Mutations in a nanobody designed against the XerD core-binding domain

The starting design was a nanobody (VHH) modelled against a largely helical face of the core-binding domain of tyrosine recombinase XerD from Vibrio vulnificus. All structures and binding effects described here were computed, and none was measured.

Target sequence: MQDFGYVEQFLDAMWMERGLAENTLASYRNDLMKLLQWMEANHYRLDFISLSGLQQYQSYLVDQDYKQTSRARMLSAIRRLFQYLH

Starting design: EVQLVESGGGLVQAGGSLRLSCAASGFISDILITDWYRQAPGKQRVVVASITVLGRAEYSNSVKGRFTISRDNAKNTVYLQMNSLKPEDTAVYYCAALAFSEAAPGLVVYWGQGTQVTVSS

A model of the two together, with the target as the first chain:
Amino acid sequence: MQDFGYVEQFLDAMWMERGLAENTLASYRNDLMKLLQWMEANHYRLDFISLSGLQQYQSYLVDQDYKQTSRARMLSAIRRLFQYLH
Amino acid sequence: EVQLVESGGGLVQAGGSLRLSCAASGFISDILITDWYRQAPGKQRVVVASITVLGRAEYSNSVKGRFTISRDNAKNTVYLQMNSLKPEDTAVYYCAALAFSEAAPGLVVYWGQGTQVTVSS
């Protein structure tokens, strides 16, 4: 299953099981698509990305001058996705 | 404030086996990704095994076929089964994990204290 499919499964589960609003789901989708784009560019996939790979993503977000609140939101979305996949 | 605890190290004869555990404690609710490292005397710390969010295991060439990483989500514990041990496997073994913690939002990496493994010839 491709990484986009994992994200859509997660979003469907959040909608069906938690009742999240469409705006919240759209925010999660946008944040997670940024992760997937970065991962593709850096030769990662969800099924084998390592601890060091995710730390590289955190450094990348700092290097792109994202505000701390935006980085926290984006990393929280990643944590929720990984909890779902785990 | 150690949030991961390694156990299962010890002294074993060459050819023997040990099983290391990496267990979450305190405010850690889930271990999502785990790397096992080892550091031999006078050497740099190196990764020997990883288990990813989807449960895929990766190994260094030096341990492939002899070590097996696994996890038990119900116990919030990751294991490293070490078989066919050699004297060159002697090292302090550390686990490092990406984990969810109610005390620390975002991506947080936790380390254990290390457990000594000594393999005698």
């Amino acid at each position: 299953m491709q990484d986009f499919g994992y994200v859509e499964q997660f979003l469907d589960a959040m909608w069906m099981e938690r009742g999240l609003a469409e705006n919240t789901l759209a925010s999660y989708r946008n944040d997670l698509m940024k992760l997937l784009q970065w991962m593709e560019a850096n030769h990662y996939r969800l099924d084998f990305i390592s601890l060091s790979g995710l730390q590289q993503y955190q450094s990348y977000l700092v290097d792109q001058d994202y505000k701390q609140t935006s980085r926290a939101r984006m990393l929280s979305a990643i944590r929720r996705l990984f909890q779902y996949l785990h | 404030e150690v949030q991961l605890v390694e156990s299962g190290g010890g002294l074993v004869q060459a050819g023997g086996s040990l099983r290391l555990s990496c267990a979450a404690s305190g405010f850690i609710s889930d271990i999502l990704i785990t790397d096992w490292y080892r550091q031999a005397p006078g050497k740099q710390r190196v990764v020997v095994a990883s288990i990813t969010v989807l449960g895929r295991a990766e190994y260094s060439n030096s341990v492939k076929g002899r070590f097996t990483i696994s996890r038990d989500n119900a116990k919030n514990t990751v294991y490293l089964q070490m078989n066919s041990l050699k004297p060159e496997d002697t090292a302090v073994y550390y686990c490092a994990a990406l984990a969810f913690s109610e005390a620390a939002p975002g991506l947080v990496v936790y380390w254990g204290q290390g457990t000594q493994v000594t393999v005698s010839s």

Residues are numbered sequentially along each chain, without an antibody numbering scheme. In the starting model, binder L32, I33 and D35 of CDR1 lay over a hydrophobic patch formed by target L51, L54 and F82. In CDR2, binder T52 and R56 engaged the target loop at D47 and F48, while binder V53 and L54 met target L85. From CDR3, binder L98 joined the hydrophobic patch, F100 rested against target R79, and L107 touched target L75. Each variant was compared with the baseline, meaning the best design up to that point.

1. Mutation of I to G at position 33 was computed to be unfavorable. In CDR1, I33 had packed against target L51, L54 and F82. The glycine variant could not be placed reliably on the target, so its contacts were unknown, but removing the side chain plausibly left this hydrophobic patch poorly covered.

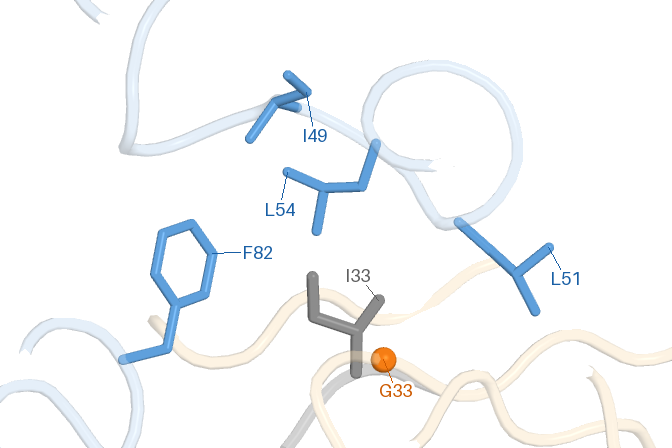
I to G at position 33 near target I49, L51, L54 and F82, with the old side chain in gray, the new residue in orange and target residues in blue. These views use one predicted model apiece and draw its polar contacts as dashes; the discussion ignores those that don't recur across predictions.

2. Changing L to F at position 107 was computed to be favorable. This CDR3 residue kept its contact with target L75, added packing against target L54 and Q58, and formed a backbone hydrogen bond to Q58. The larger ring probably spanned nonpolar surface that leucine could not reach. Elsewhere, binder F100 gained target I78 and F82, and binder E102 formed a salt bridge with target R79, although binder V53 and N73 lost target H86. This variant became the baseline.

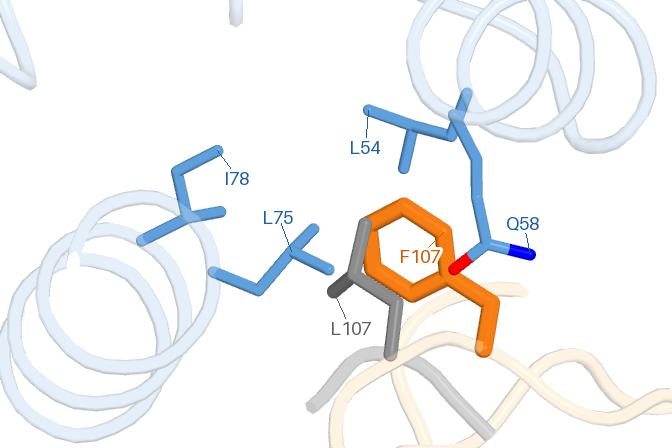
L to F at position 107, with target L54, Q58, L75 and I78.

3. Together, T to N at position 52 and R to G at position 56 were computed to be unfavorable. In CDR2, N52 hydrogen-bonded to the backbone of target L46 as well as D47, but lacked threonine's packing against target F48. G56 only grazed D47, giving up arginine's salt bridge to it and its contact with F48. These losses may have outweighed the added hydrogen bond, though neither mutation was tested alone.

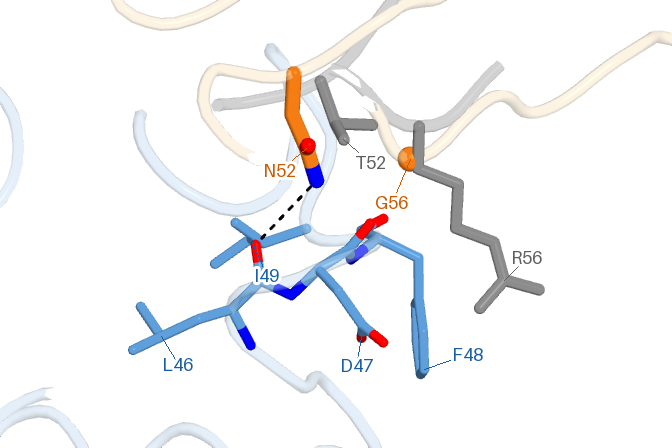
T to N at position 52 and R to G at position 56, with target L46, D47, F48 and I49.

4. The pairing of I to W at position 33 with A to F at position 96 was computed to be strongly unfavorable. In the baseline, binder I33 lay against target S50 and L51, and A96, at the base of CDR3, just reached L51. No dependable pose emerged for the variant. Crowding by the bulky rings was a possible cause, but there were no contacts with which to check it.

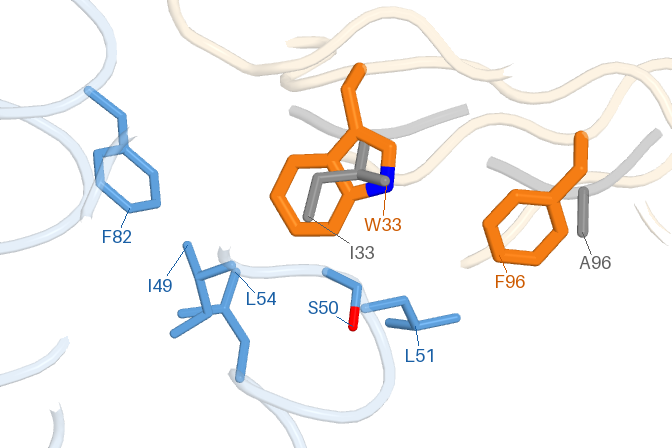
I to W at position 33 and A to F at position 96, with target I49, S50, L51, L54 and F82.

5. An unfavorable effect was computed for I to Y at position 31. The backbone of I31, in CDR1, had hydrogen-bonded to target H86, whereas tyrosine made no persistent contact. Binder D30 also stopped packing against target Q83, suggesting that the larger side chain disturbed this stretch of the loop.

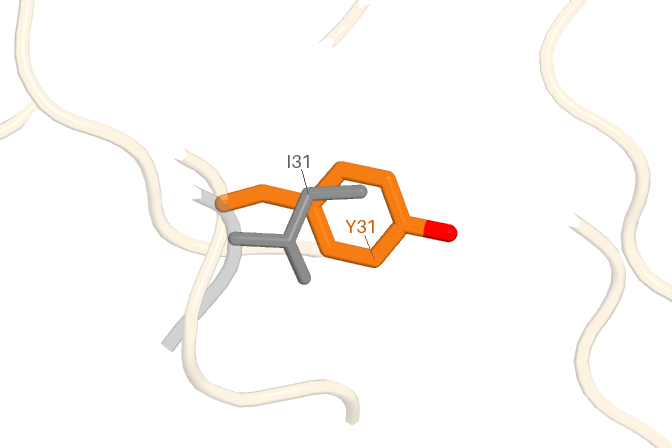
I to Y at position 31, with no target residue near enough to be drawn.

6. A variant combining D to W at position 35 and G to S at position 106 was computed to be strongly unfavorable. Binder D35 had packed against target L51, but tryptophan found no stable partner, and binder I33 lost L51 too. In CDR3, G106 had lightly brushed target Q58 and L75, and serine brushed only Q58. Poorer coverage of L51 was a plausible cause, although losing glycine's flexibility could also have contributed.

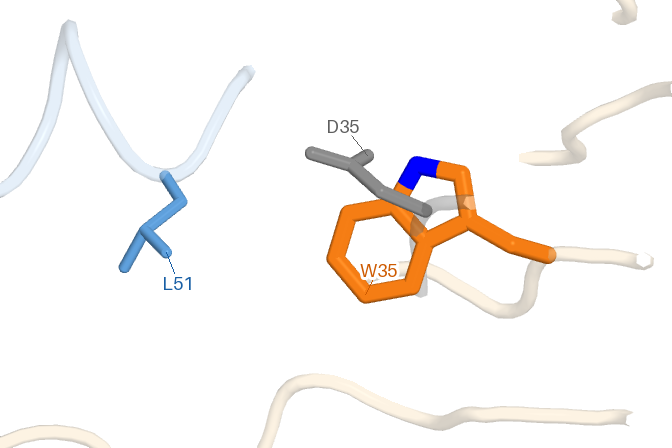
D to W at position 35, with target L51.

7. For F to L at position 100, the computed effect was unfavorable. The CDR3 phenylalanine had contacted target I78, R79 and F82. Leucine stayed against R79, added a backbone hydrogen bond to it and reached target L75, but lost I78 and F82. Binder D30 also lost its hydrogen bond to target Q83. The smaller aliphatic side chain was apparently an incomplete substitute for the broad face of the ring.

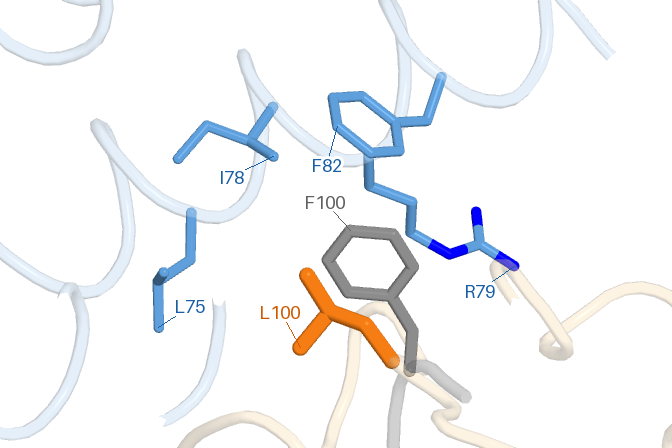
F to L at position 100, with target L75, I78, R79 and F82.

8. Mutating L to A at position 54 and E to P at position 102 was computed to be unfavorable. Binder L54, in CDR2, had nestled against target Y6, L46, D47 and L85, while alanine only skimmed target F82, L85 and H86. In CDR3, proline removed the salt bridge to target R79 and made no lasting contact of its own. Either the lost packing or the lost charge pair could have accounted for the result.

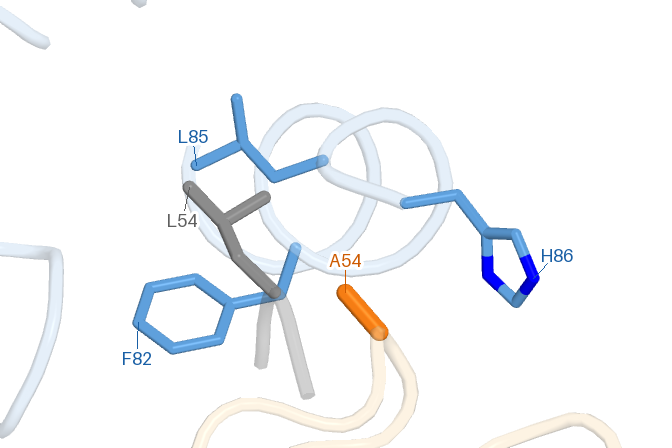
L to A at position 54, with the old binder laid onto the new pose beside target F82, L85 and H86.

9. The mutation of I to H at position 33 was computed to be unfavorable. Histidine exchanged isoleucine's packing against target S50 and L51 for a hydrogen bond to the backbone of target I49. Since CDR2 gained contacts with target D47 and H86, the cost probably arose locally, from putting a polar ring beside a nonpolar surface.

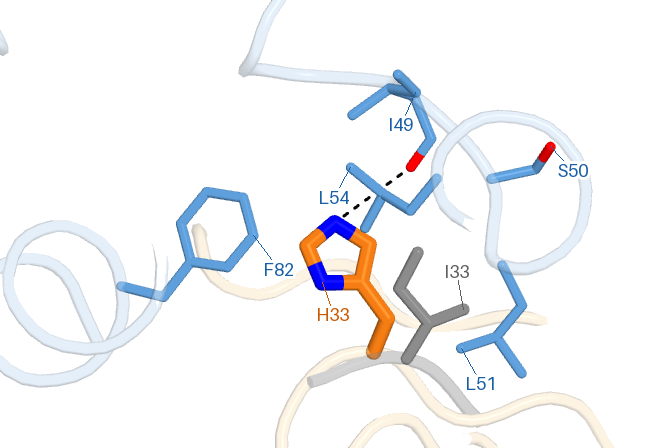
I to H at position 33, with target I49, S50, L51, L54 and F82.

10. With I to T at position 33, the computed outcome was unfavorable. Isoleucine's packing against target S50 and L51 gave way to glancing contacts with target I49, L51 and L54, and binder F100 lost target I78 and F82. Threonine shares isoleucine's beta branching but is smaller and carries a hydroxyl, so branching without a fully nonpolar side chain appeared insufficient.

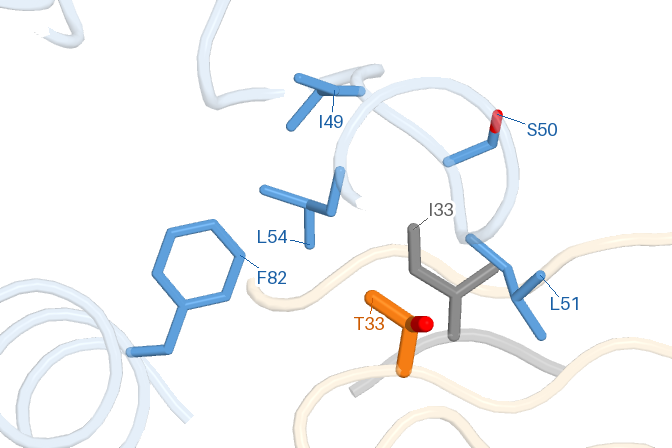
I to T at position 33, with target I49, S50, L51, L54 and F82.

11. Changing P to G at position 105 was computed to be strongly favorable. Proline had rested against target A72, whereas glycine formed a backbone hydrogen bond to target Q68. Glycine has a free amide hydrogen and allows backbone angles that proline forbids, which may have let CDR3 settle against the helix. Binder S29, L32 and V53 gained contacts with target Q83, L54 and L85, respectively, while binder D30 lost Q83 and binder F100 lost target I78. The new baseline carried both F107 and G105.

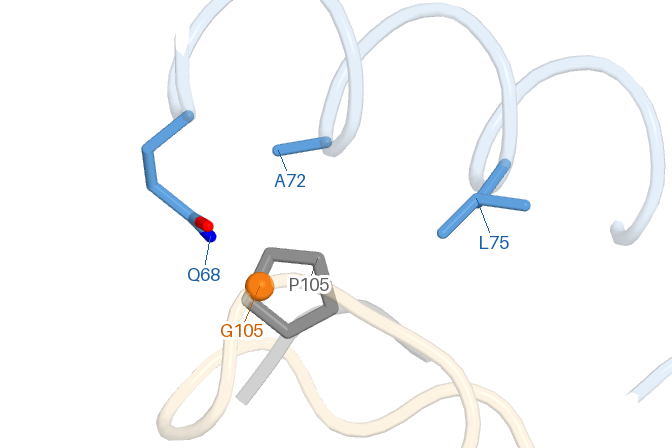
P to G at position 105, with target Q68, A72 and L75.

12. In combination, D to L at position 35 and V to D at position 53 were computed to be strongly unfavorable. Binder L35 contacted target L51 just as aspartate had. In CDR2, however, V53 had packed against target F82 and L85, and D53 made only marginal contact with target Q83. The pose shifted, and binder D30 lost a salt bridge to target R79. Placing a charge against hydrophobic surface seemed the likelier cause, though the mutations were not separated.

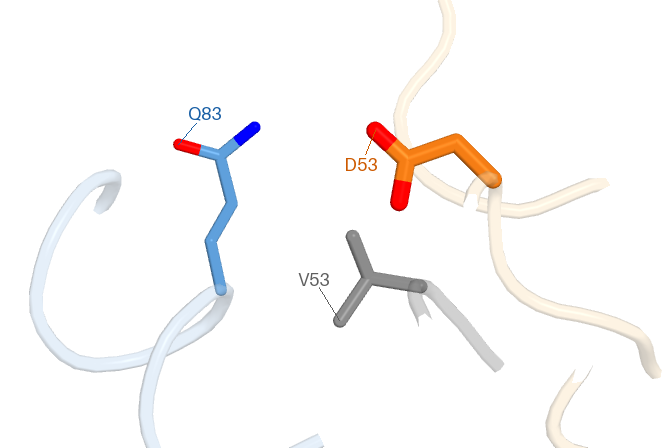
V to D at position 53, with the old binder laid onto the new pose beside target Q83.

13. Mutation of I to V at position 33 along with A to G at position 57 was computed to be favorable. Valine gave up target S50 but retained the packing against target L51, L54 and F82 that isoleucine made in this baseline. Position 57, in CDR2, had no sustained contact before or after. Binder E58 gained target F48, and binder V109 gained target L51. A smaller nonpolar side chain, a more flexible CDR2 or both may have eased the fit. Both mutations entered the baseline.

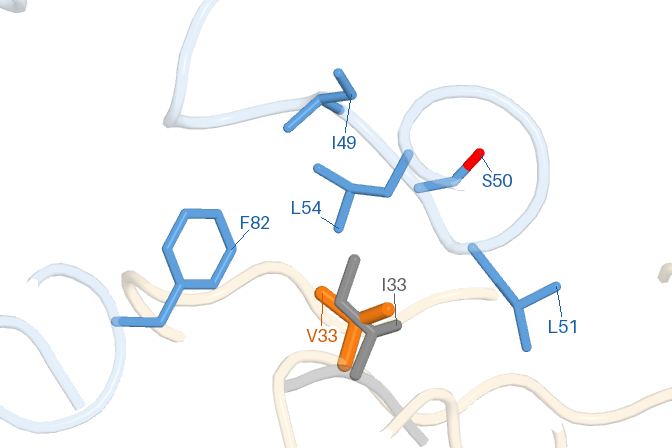
I to V at position 33, with target I49, S50, L51, L54 and F82.

14. For F to Y at position 107, a strongly unfavorable effect was computed. Tyrosine kept the packing and backbone hydrogen bond with target Q58 and reached target R79, but lost target L54, L75 and I78. Binder L32 also lost target L54 and R79. The added hydroxyl was probably costly to bury among nonpolar side chains and displaced the ring.

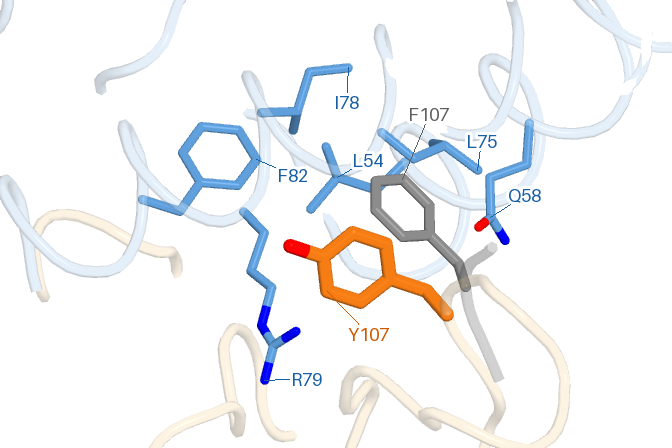
F to Y at position 107, with target L54, Q58, L75, I78, R79 and F82.

15. Changing E to F at position 58 was computed to be roughly neutral. This CDR2 position extended its contacts from target F48 to I49 and S50 as well. However, binder T52 lost F48 and its hydrogen bond to the target D47 backbone, and binder D35 lost target L51. The gains and losses may have cancelled, and the baseline was kept.

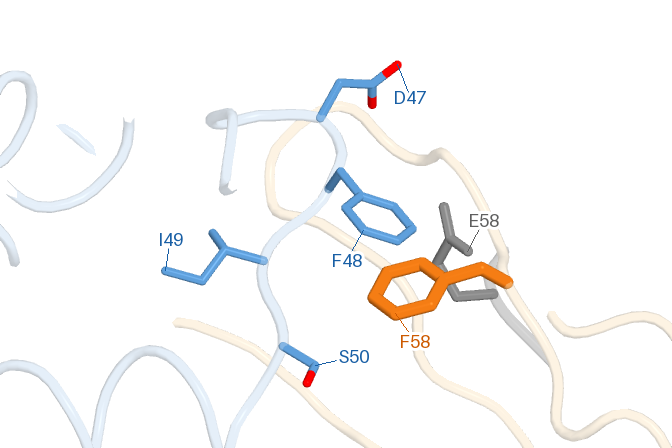
E to F at position 58, with target D47, F48, I49 and S50.

16. The variant with T to L at position 52 and F to S at position 100 was computed to be strongly unfavorable. Leucine still touched target F48 but lost threonine's packing and hydrogen bond with target D47. Serine retained only target R79, where phenylalanine had also covered target L75 and S76. Both CDR2 and CDR3 thus lost contacts, and the penalty could not be divided between them.

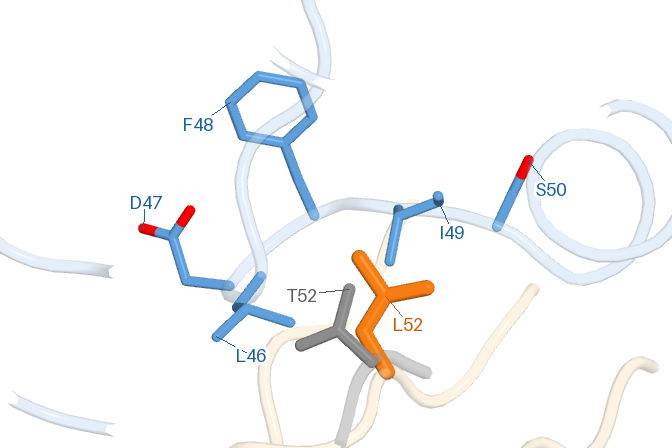
T to L at position 52, with target L46, D47, F48, I49 and S50.

17. Mutation of E to T at position 58 made little computed difference and was not carried forward. Threonine lay against target F48 as glutamate had, while binder L54 gained target L46 and binder N73 lost packing against target H86. The contact with F48 apparently did not depend on a negative charge.

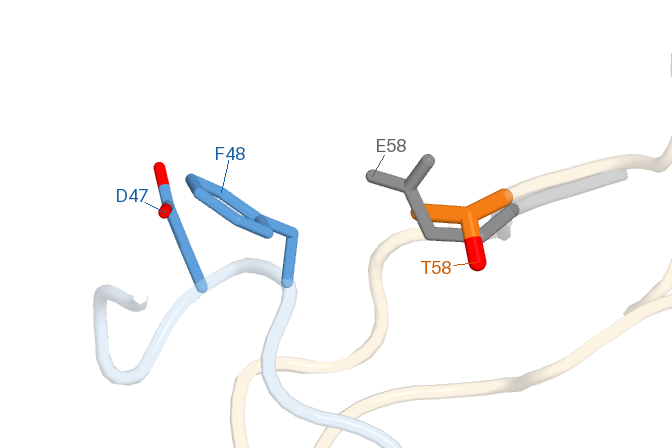
E to T at position 58, with target D47 and F48.

18. The effect of R to N at position 56 was computed to be about neutral, leaving the baseline unchanged. Arginine's packing and salt bridge with target D47 were replaced by a hydrogen bond to that residue's backbone. A neutral polar contact therefore seemed able to stand in for the charge pair.

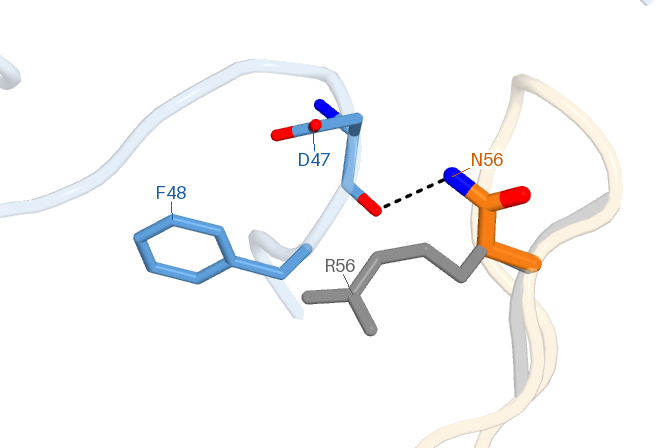
R to N at position 56, with target D47 and F48.

19. Changing L to F at position 32 was computed to be unfavorable. The CDR1 leucine had fitted among target L54, I78, R79 and F82. Phenylalanine kept R79 and F82 but traded the others for target Q83 and H86, and binder V33 lost target L54 and F82. Although binder I31 and R71 gained hydrogen bonds to H86, the bulkier ring appeared to draw CDR1 off the hydrophobic patch.

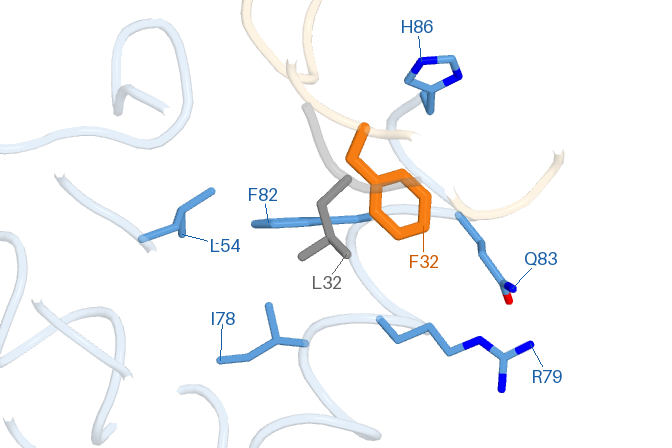
L to F at position 32, with target L54, I78, R79, F82, Q83 and H86.

The best design overall was variant 13, which carried I to V at position 33, A to G at position 57, P to G at position 105 and L to F at position 107. Its predicted binding was far more favorable than that of the starting design, and its interface was modelled with confidence.

Final design: EVQLVESGGGLVQAGGSLRLSCAASGFISDILVTDWYRQAPGKQRVVVASITVLGRGEYSNSVKGRFTISRDNAKNTVYLQMNSLKPEDTAVYYCAALAFSEAAGGFVVYWGQGTQVTVSS

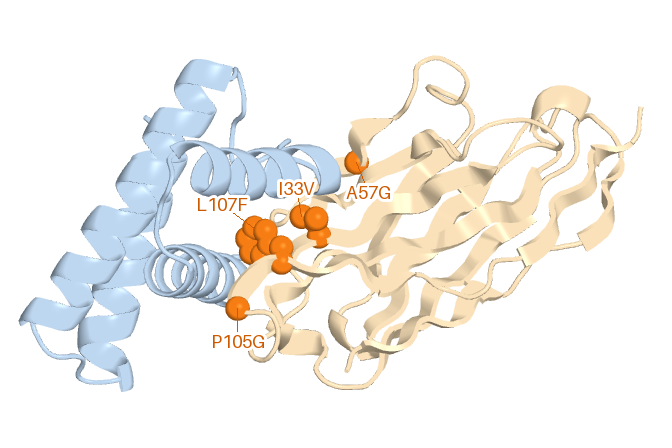
The final complex, with the target in pale blue, the binder in pale orange and the side chains that differ from the start as orange spheres.

The predictions favored a binder that covered target L51, L54, L75, I78, F82 and L85 with closely sized nonpolar side chains. In CDR3, this meant phenylalanine at binder positions 100 and 107, with glycine at 105 offering its backbone to target Q68. In CDR1, it meant leucine at 32 and a compact, branched hydrophobic residue, valine or isoleucine, at 33. Nonpolar residues at binder positions 53 and 54, threonine at 52 and a salt bridge from 102 to target R79 also appeared useful, although that evidence came only from paired mutations. Binder position 56 accepted either arginine or asparagine as a polar partner for target D47, and position 58 tolerated glutamate, threonine or phenylalanine against target F48.

The predictions argued against glycine or polar residues at binder position 33, tyrosine at 107, leucine at 100, and the aromatic replacements tried at 31 and 32. With less certainty, because the mutations came in pairs, they also disfavored a negative charge at 53 and large rings at 33, 35 or 96, close to target L51.